Designing a minibinder against the sulfurtransferase TusC

The target was TusC from Gammaproteobacteria, a subunit of the TusBCD complex that relays sulfur for tRNA modification. The site combined a strand running to the end of the target's chain with a neighbouring helix and nearby loops.

Target sequence: MNKPKTKKLLFLFRHAPYGSALAKEGIDAVLAASAYDQDLSVLFMDDGVFQLLKHQKPDDIEEKNIINILSAFTLYDIQSLFVCQESLAERGLRNTDIAIGINIVAHNTVSQLLSQQDHILSF

Starting binder, 67 residues: LRNFGLTIIRNPNSADDDEFWDVLLEVLRLFVAYKRAPPEERARIRRELVRATRRLERLKREAERAN

Backbone model:
């Protein structure tokens, strides 16, 4: 019996976290998939870039989205994390507004990344 | 089974999925469905998730033994 062929799976986050549980479900799905030795990538683009913001307020519920994402992904050795540069620029966001350890990539790299995946799971 | 806002996009140039991959995607769908389903559907979805997860783990073990 042949070993299952590794496929490329990308988790795509395009929507802001406001009033949505999809960000949490998406995080949980990444973690569930990480147990199965697949080639996983995570991409934030469009309004999904708002999930990565550093929060300045002491209220920790919404502020913890970025910390929880990074902590969970780092714990499971998920290192292929990307954010679209143009999506940040269009929203007036700078590299210093987002968390450390994510790859900021230009639109052409985003296009190449998406075209290389066997499946894209969009949340 | 409803996808509850999850969209799965398959690359048309990708090779056909094998059984392991098909079951993995089903586990992910059921995982999201369980988290979002109303209470009256949750028990059924949980049973399907447990069944699919057991199948996925069996397929993983069989693949590891073939090596």
């Amino acid at each position: 019996m042949n070993k299952p062929k590794t496929k490329k799976l990308l988790f795509l986050f395009r929507h802001a976290p406001y009033g949505s549980a999809l960000a949490k479900e998406g995080i949980d799905a990444v973690l569930a998939a990480s147990a199965y030795d697949q080639d996983l990538s995570v991409l934030f683009m469009d309004d999904g870039v708002f999930q990565l913001l550093k929060h300045q307020k002491p209220d920790d519920i919404e502020e913890k989205n970025i910390i929880n994402i990074l902590s969970a992904f780092t714990l499971y050795d998920i290192q292929s994390l990307f954010v679209c540069q143009e999506s940040l620029a269009e929203r007036g966001l700078r590299n210093t507004d987002i968390a450390i350890g994510i790859n900021i990539v230009a639109h052409n790299t985003v296009s190449q990344l998406l075209s290389q995946q066997d499946h894209i799971l969009s949340f | 089974l409803r996808n509850f806002g999850l969209t799965i996009i398959r690359n048309p140039n990708s090779a056909d999925d094998d059984e392991f991959w098909d079951v993995l995607l089903e586990v992910l769908r059921l995982f999201v469905a369980y988290k979002r389903a109303p209470p009256e559907e949750r028990a059924r979805i949980r049973r399907e998730l447990v069944r699919a997860t057991r199948r996925l783990e069996r397929l993983k073990r069989e693949a590891e033994r073939a090596n």

Nothing here was measured, and every structure and effect on binding was computed.

In the starting model, the binder's strand paired with the target's, with Thr7 and Ile9 making backbone hydrogen bonds to target Ser122 and Ile120. The following binder loop reached target Asp118 and Lys7. The binder's first helix lay across both target strand and helix, while its second helix met target Tyr36. Each design carried one mutation and was compared with the reference, meaning the best design up to that point.

The first mutation was L25Y, and predicted binding worsened greatly. Binder Leu25, in the first helix, had packed against target His119. With tyrosine there, the complex could not be modelled with confidence. A longer, rigid ring with a polar tip may not have fitted between the helix and the target's strand.

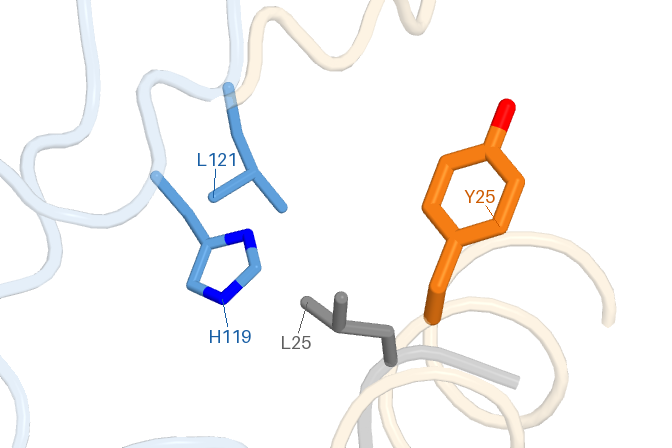
L25Y beside target His119 and Leu121, with the old side chain in gray, the new one in orange and target residues in blue. Dashes in these pictures mark polar contacts in a single prediction; the description keeps to bonds found in a majority of the models.

Introduced into the reference, A15T produced a loss in predicted binding. Binder Ala15, in the loop after the strand, had hydrogen-bonded through its backbone to target Lys7. No reliable arrangement emerged for the mutant. Threonine branches close to the backbone and might have disfavored the loop's shape, though the contacts could not establish this.

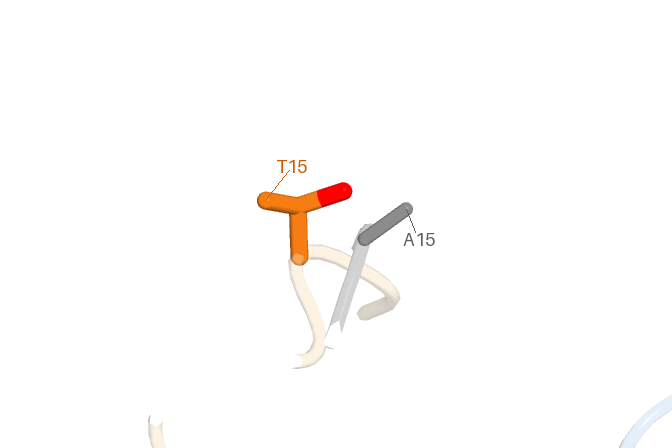
A15T, with no target residue near enough to be drawn.

Where W21V was made, the binder's predicted affinity climbed sharply. Trp21, in the first helix, had packed against target Lys7, Leu9, Gln38 and His119. Valine touched only Lys7, and binder Asp16 lost its backbone hydrogen bond to that lysine. The contacts alone did not explain the gain, but the bulky indole may have crowded a largely polar patch. Touching more of the target need not mean fitting it better. This design became the reference.

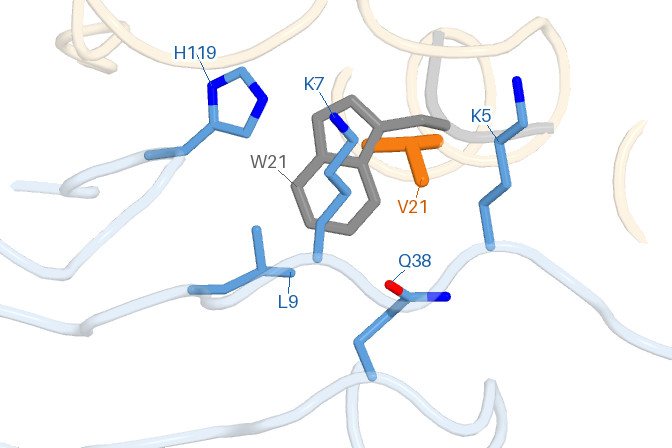
W21V with target Lys5, Lys7, Leu9, Gln38 and His119.

Next came F31R, and predicted binding improved. Phe31, further along the same helix, had rested against target Asp28 and Ala29. Arginine formed a salt bridge with Asp28 and packed on Ala32. Elsewhere, binder Asp16 regained its bond to target Lys7, and binder Asn67 bonded to target Lys3. A positive side chain plausibly suited the neighbouring carboxylate better than a nonpolar ring had. The mutation joined W21V in the reference.

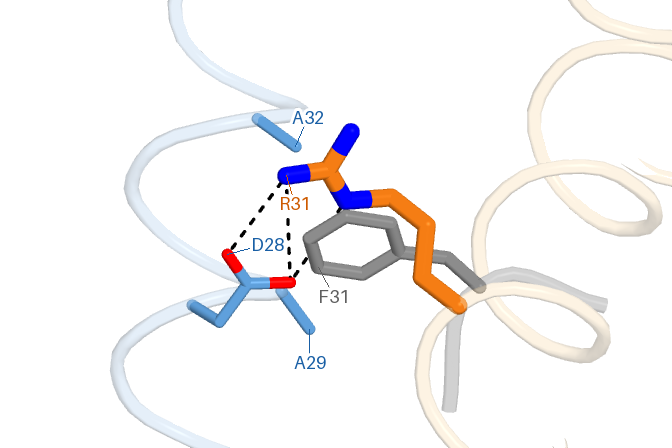
F31R with target Asp28, Ala29 and Ala32.

Placed in this reference, I9T produced no net change in predicted binding. Threonine kept the backbone hydrogen bond that Ile9, in the binder's strand, had made with target Ile120, although the distant bond from binder Asn67 to target Lys3 disappeared. Both side chains are beta-branched and suit strands, which probably preserved the pairing. The reference kept isoleucine.

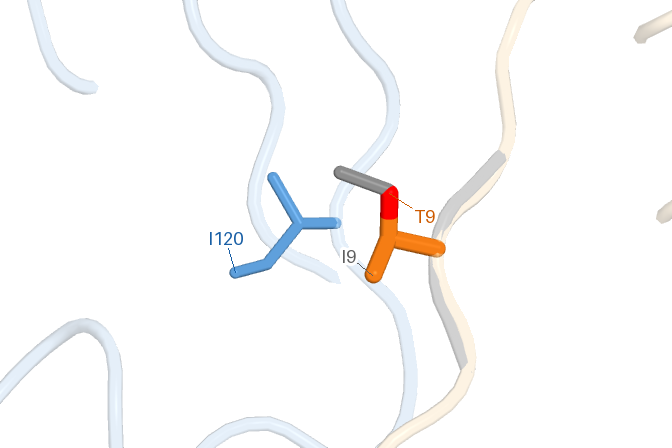
I9T with target Ile120.

With F20Y, predicted affinity was preserved. Phe20, early in the binder's first helix, had packed against target Pro4 and Tyr36. Tyrosine did the same and added a hydrogen bond to the backbone of Tyr36. An exposed hydrogen bond often gains little because it replaces bonds to water, and that may have applied here. The mutation was not kept.

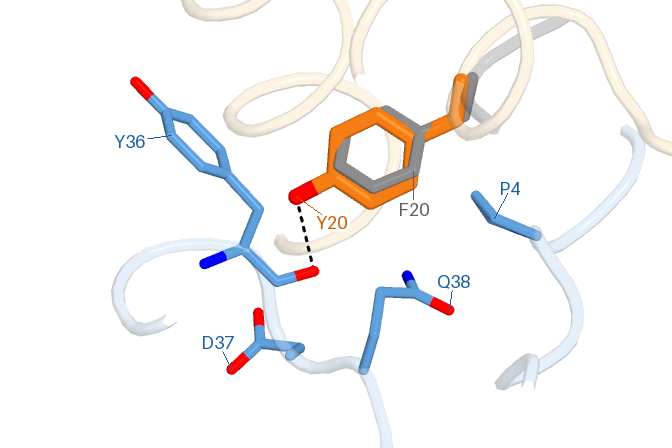
F20Y with target Pro4, Tyr36, Asp37 and Gln38.

The next design carried R36M, and modelled binding improved. Arg36, toward the end of the binder's first helix, had packed against target Glu25 and formed a salt bridge with it. Methionine packed against target Leu22 instead. Binder Leu25 also gained contact with target Leu121, while binder Arg31 lost its bridge to Asp28 and Asn67 its bond to Lys3. Nonpolar packing apparently offered more here than the charge pairs it displaced. The reference now carried W21V, F31R and R36M.

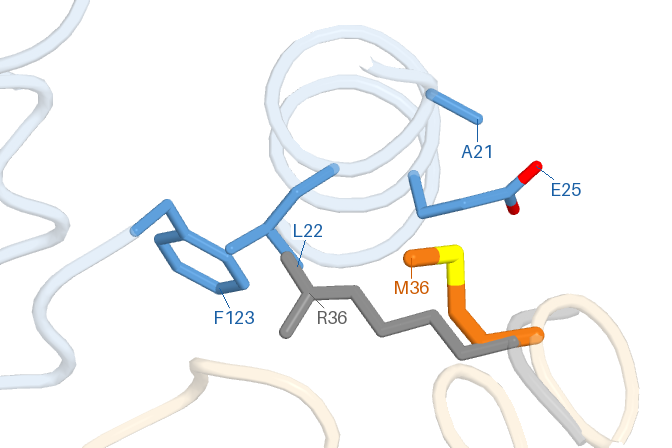
R36M with target Ala21, Leu22, Glu25 and Phe123.

Introduced into that reference, L6H produced a large loss in predicted binding. Leu6, just before the binder's strand, had packed against target Leu121 and Phe123. Histidine retained only Phe123, and a new contact between binder Val32 and target Glu25 did not compensate. The polar, flat imidazole was probably a poor substitute for leucine against this hydrophobic patch.

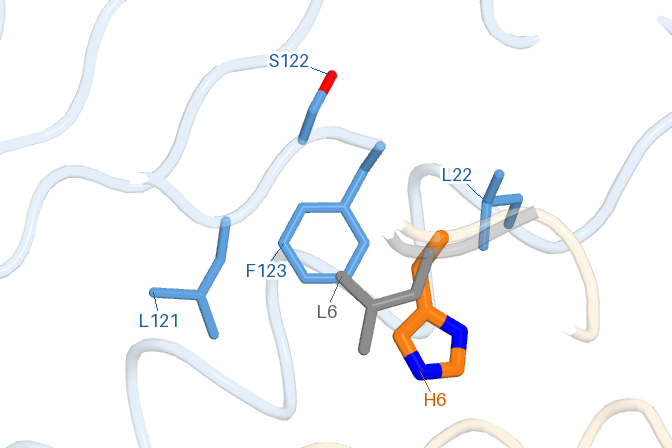
L6H with target Leu22, Leu121, Ser122 and Phe123.

Where N11Y was made, expected affinity fell steeply. Asn11, just after the binder's strand, had hydrogen-bonded to the backbone of target Ser115 and Gln117. It had also packed on Asp118 and shared a backbone hydrogen bond with it. The mutant's position on the target was too uncertain to interpret. Tyrosine presumably could not reproduce the short-range bonds of a compact amide.

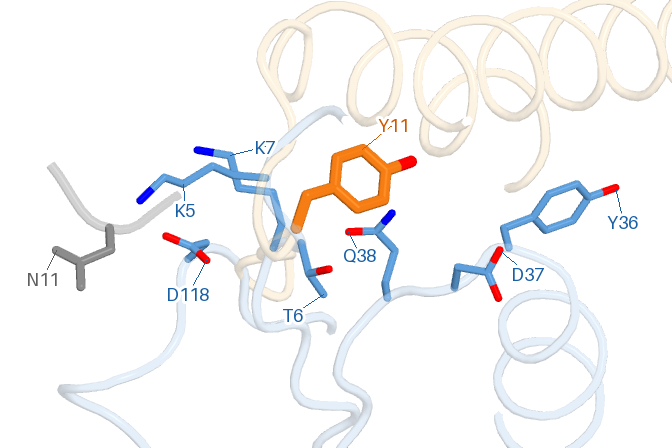
N11Y laid onto the earlier design's pose, with target Lys5, Thr6, Lys7, Tyr36, Asp37, Gln38 and Asp118.

The mutation T7V followed, and predicted binding held. Valine kept the backbone hydrogen bond from this binder strand position to target Ser122, though binder Leu28 lost contact with target Leu121. Valine has nearly the shape of threonine, so the result suggested that the hydroxyl mattered little. Thr7 stayed in the reference.

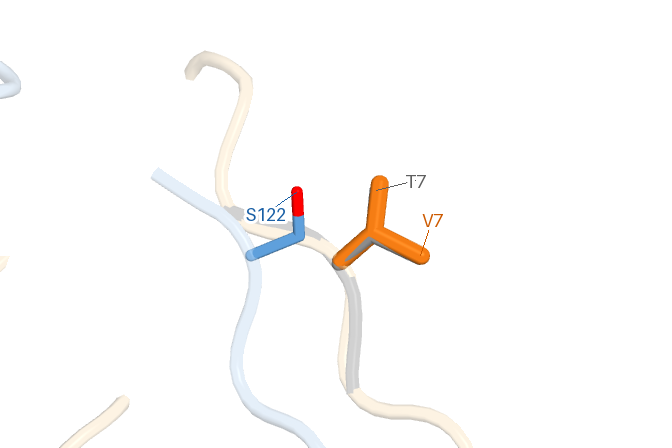
T7V with target Ser122.

Made in the reference, F20L produced no net change in modelled binding. Binder Phe20 had packed on target Tyr36, whereas leucine only grazed Tyr36 and Gln38. Binder Val21 gained contact with Gln38, and binder Leu28 lost its packing on target Ala33 and Leu121. An aromatic ring thus seemed dispensable at position 20, but the reference was unchanged.

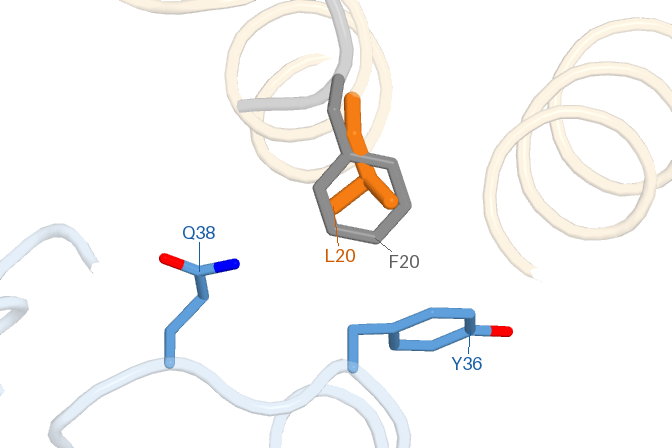
F20L with target Tyr36 and Gln38.

With F20I, predicted affinity was also preserved. Isoleucine gave up the packing on target Tyr36 and merely brushed Gln38. Binder Leu28 again lost Ala33 and Leu121, while binder Leu24 picked up Ala33. Small shifts along the helix may have absorbed the change, which was not carried forward.

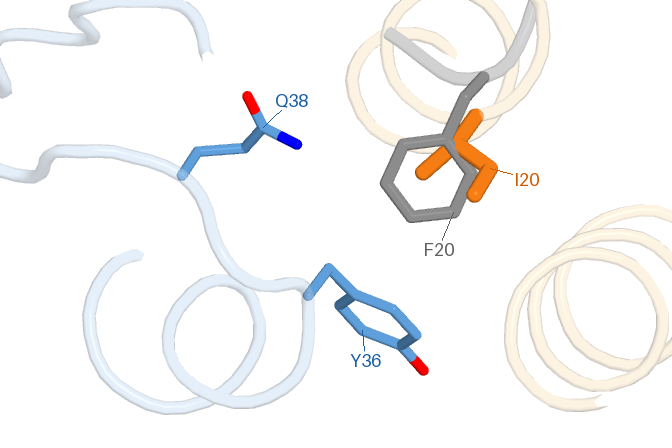
F20I with target Tyr36 and Gln38.

F20Y was then tried in the reference that included Met36, and predicted binding held. Tyrosine packed on target Tyr36 as phenylalanine had, this time without the added hydrogen bond, and binder Leu28 lost contact with target Leu121. Position 20 appeared indifferent among these aromatic and aliphatic side chains, and Phe20 remained.

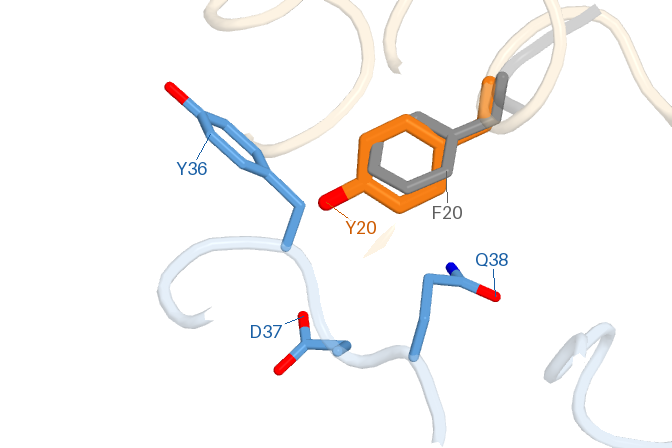
F20Y with target Tyr36, Asp37 and Gln38.

Introduced next, M36L produced no net change in expected binding. Binder Met36 had packed on target Leu22, and leucine reached Ala21 and Glu25 as well. The broader contact brought no advantage, suggesting that nonpolar character mattered more here than exact shape. The reference retained methionine.

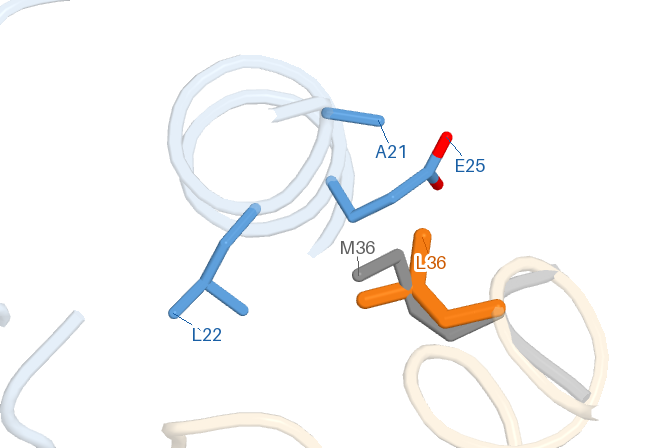
M36L with target Ala21, Leu22 and Glu25.

Where A66S was made, predicted affinity stayed level. Ala66, at the end of the binder's second helix, had only skimmed target Asn2, and serine made no lasting contact. A small change at the rim probably had little to disturb, and it was not adopted.

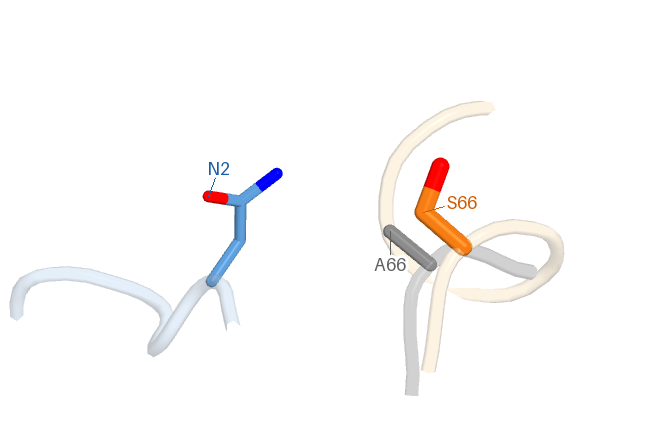
A66S with target Asn2.

Then came K35G, and computed binding held. Lys35, in the binder's first helix, had packed against target Glu25 without forming a salt bridge in this reference. Glycine scarcely reached Glu25, but binder Val32 now packed against it. The lysine seemed to contribute little, or its neighbour made up the difference. The reference kept Lys35.

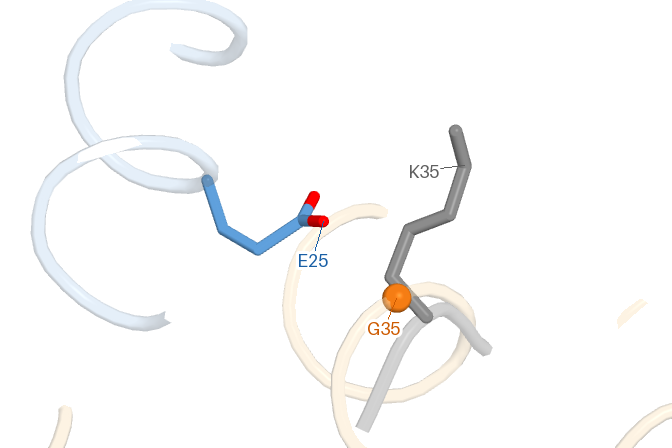
K35G with target Glu25.

Placed in the reference, S14T produced no net change in predicted binding. Binder loop residue Ser14 had packed on and hydrogen-bonded to target Asp118, and threonine kept only the hydrogen bond. Binder Ala15 and Asp16 lost their backbone bonds to target Lys7, the salt bridge to that lysine passed from binder Asp17 to Asp16, and binder Asp18 packed against it. The acidic loop apparently had alternative ways to hold the lysine. The mutation was not kept.

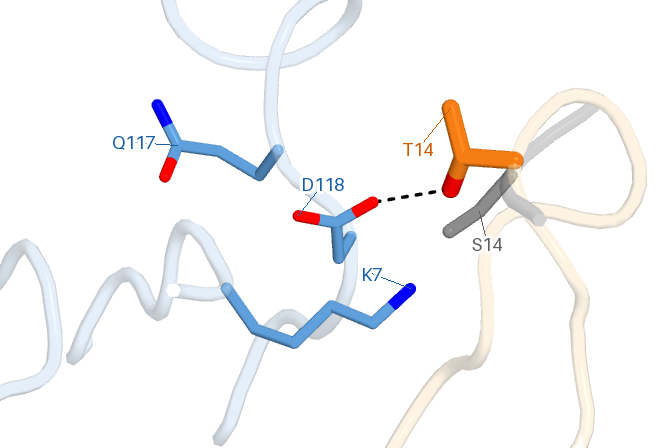
S14T with target Lys7, Gln117 and Asp118.

The best design overall carried W21V, F31R and R36M. It was predicted to bind far better than the starting design, and its interface was modelled with confidence.

Final sequence: LRNFGLTIIRNPNSADDDEFVDVLLEVLRLRVAYKMAPPEERARIRRELVRATRRLERLKREAERAN

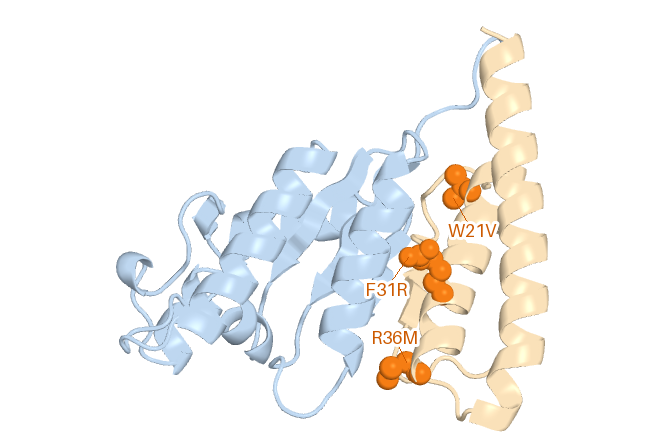
The whole final complex, with the target in pale blue, the binder in pale orange and the side chains that differ from the start as orange spheres.

The predictions favored a binder that paired its backbone with target Ile120 and Ser122, and they accepted the alternative beta-branched residues tried at binder positions 7 and 9. On either side of that strand, they favored leucine at position 6 against target Leu121 and Phe123, and asparagine at 11 against the target backbone around Gln117. In the loop, they accepted either small hydroxyl side chain at 14 for target Asp118, with acidic residues near target Lys7.

Along the binder's first helix, the predictions favored a small nonpolar residue at 21, leucine at 25 against target His119 and Leu121, and methionine or leucine at 36 against target Leu22. Arginine was preferred to phenylalanine at 31, near target Asp28, although its salt bridge did not persist. Positions 20, 35 and 66 tolerated the changes tried. The choices to avoid, by these predictions, were bulky aromatics at 11, 21 and 25, histidine at 6, threonine at 15 and arginine at 36.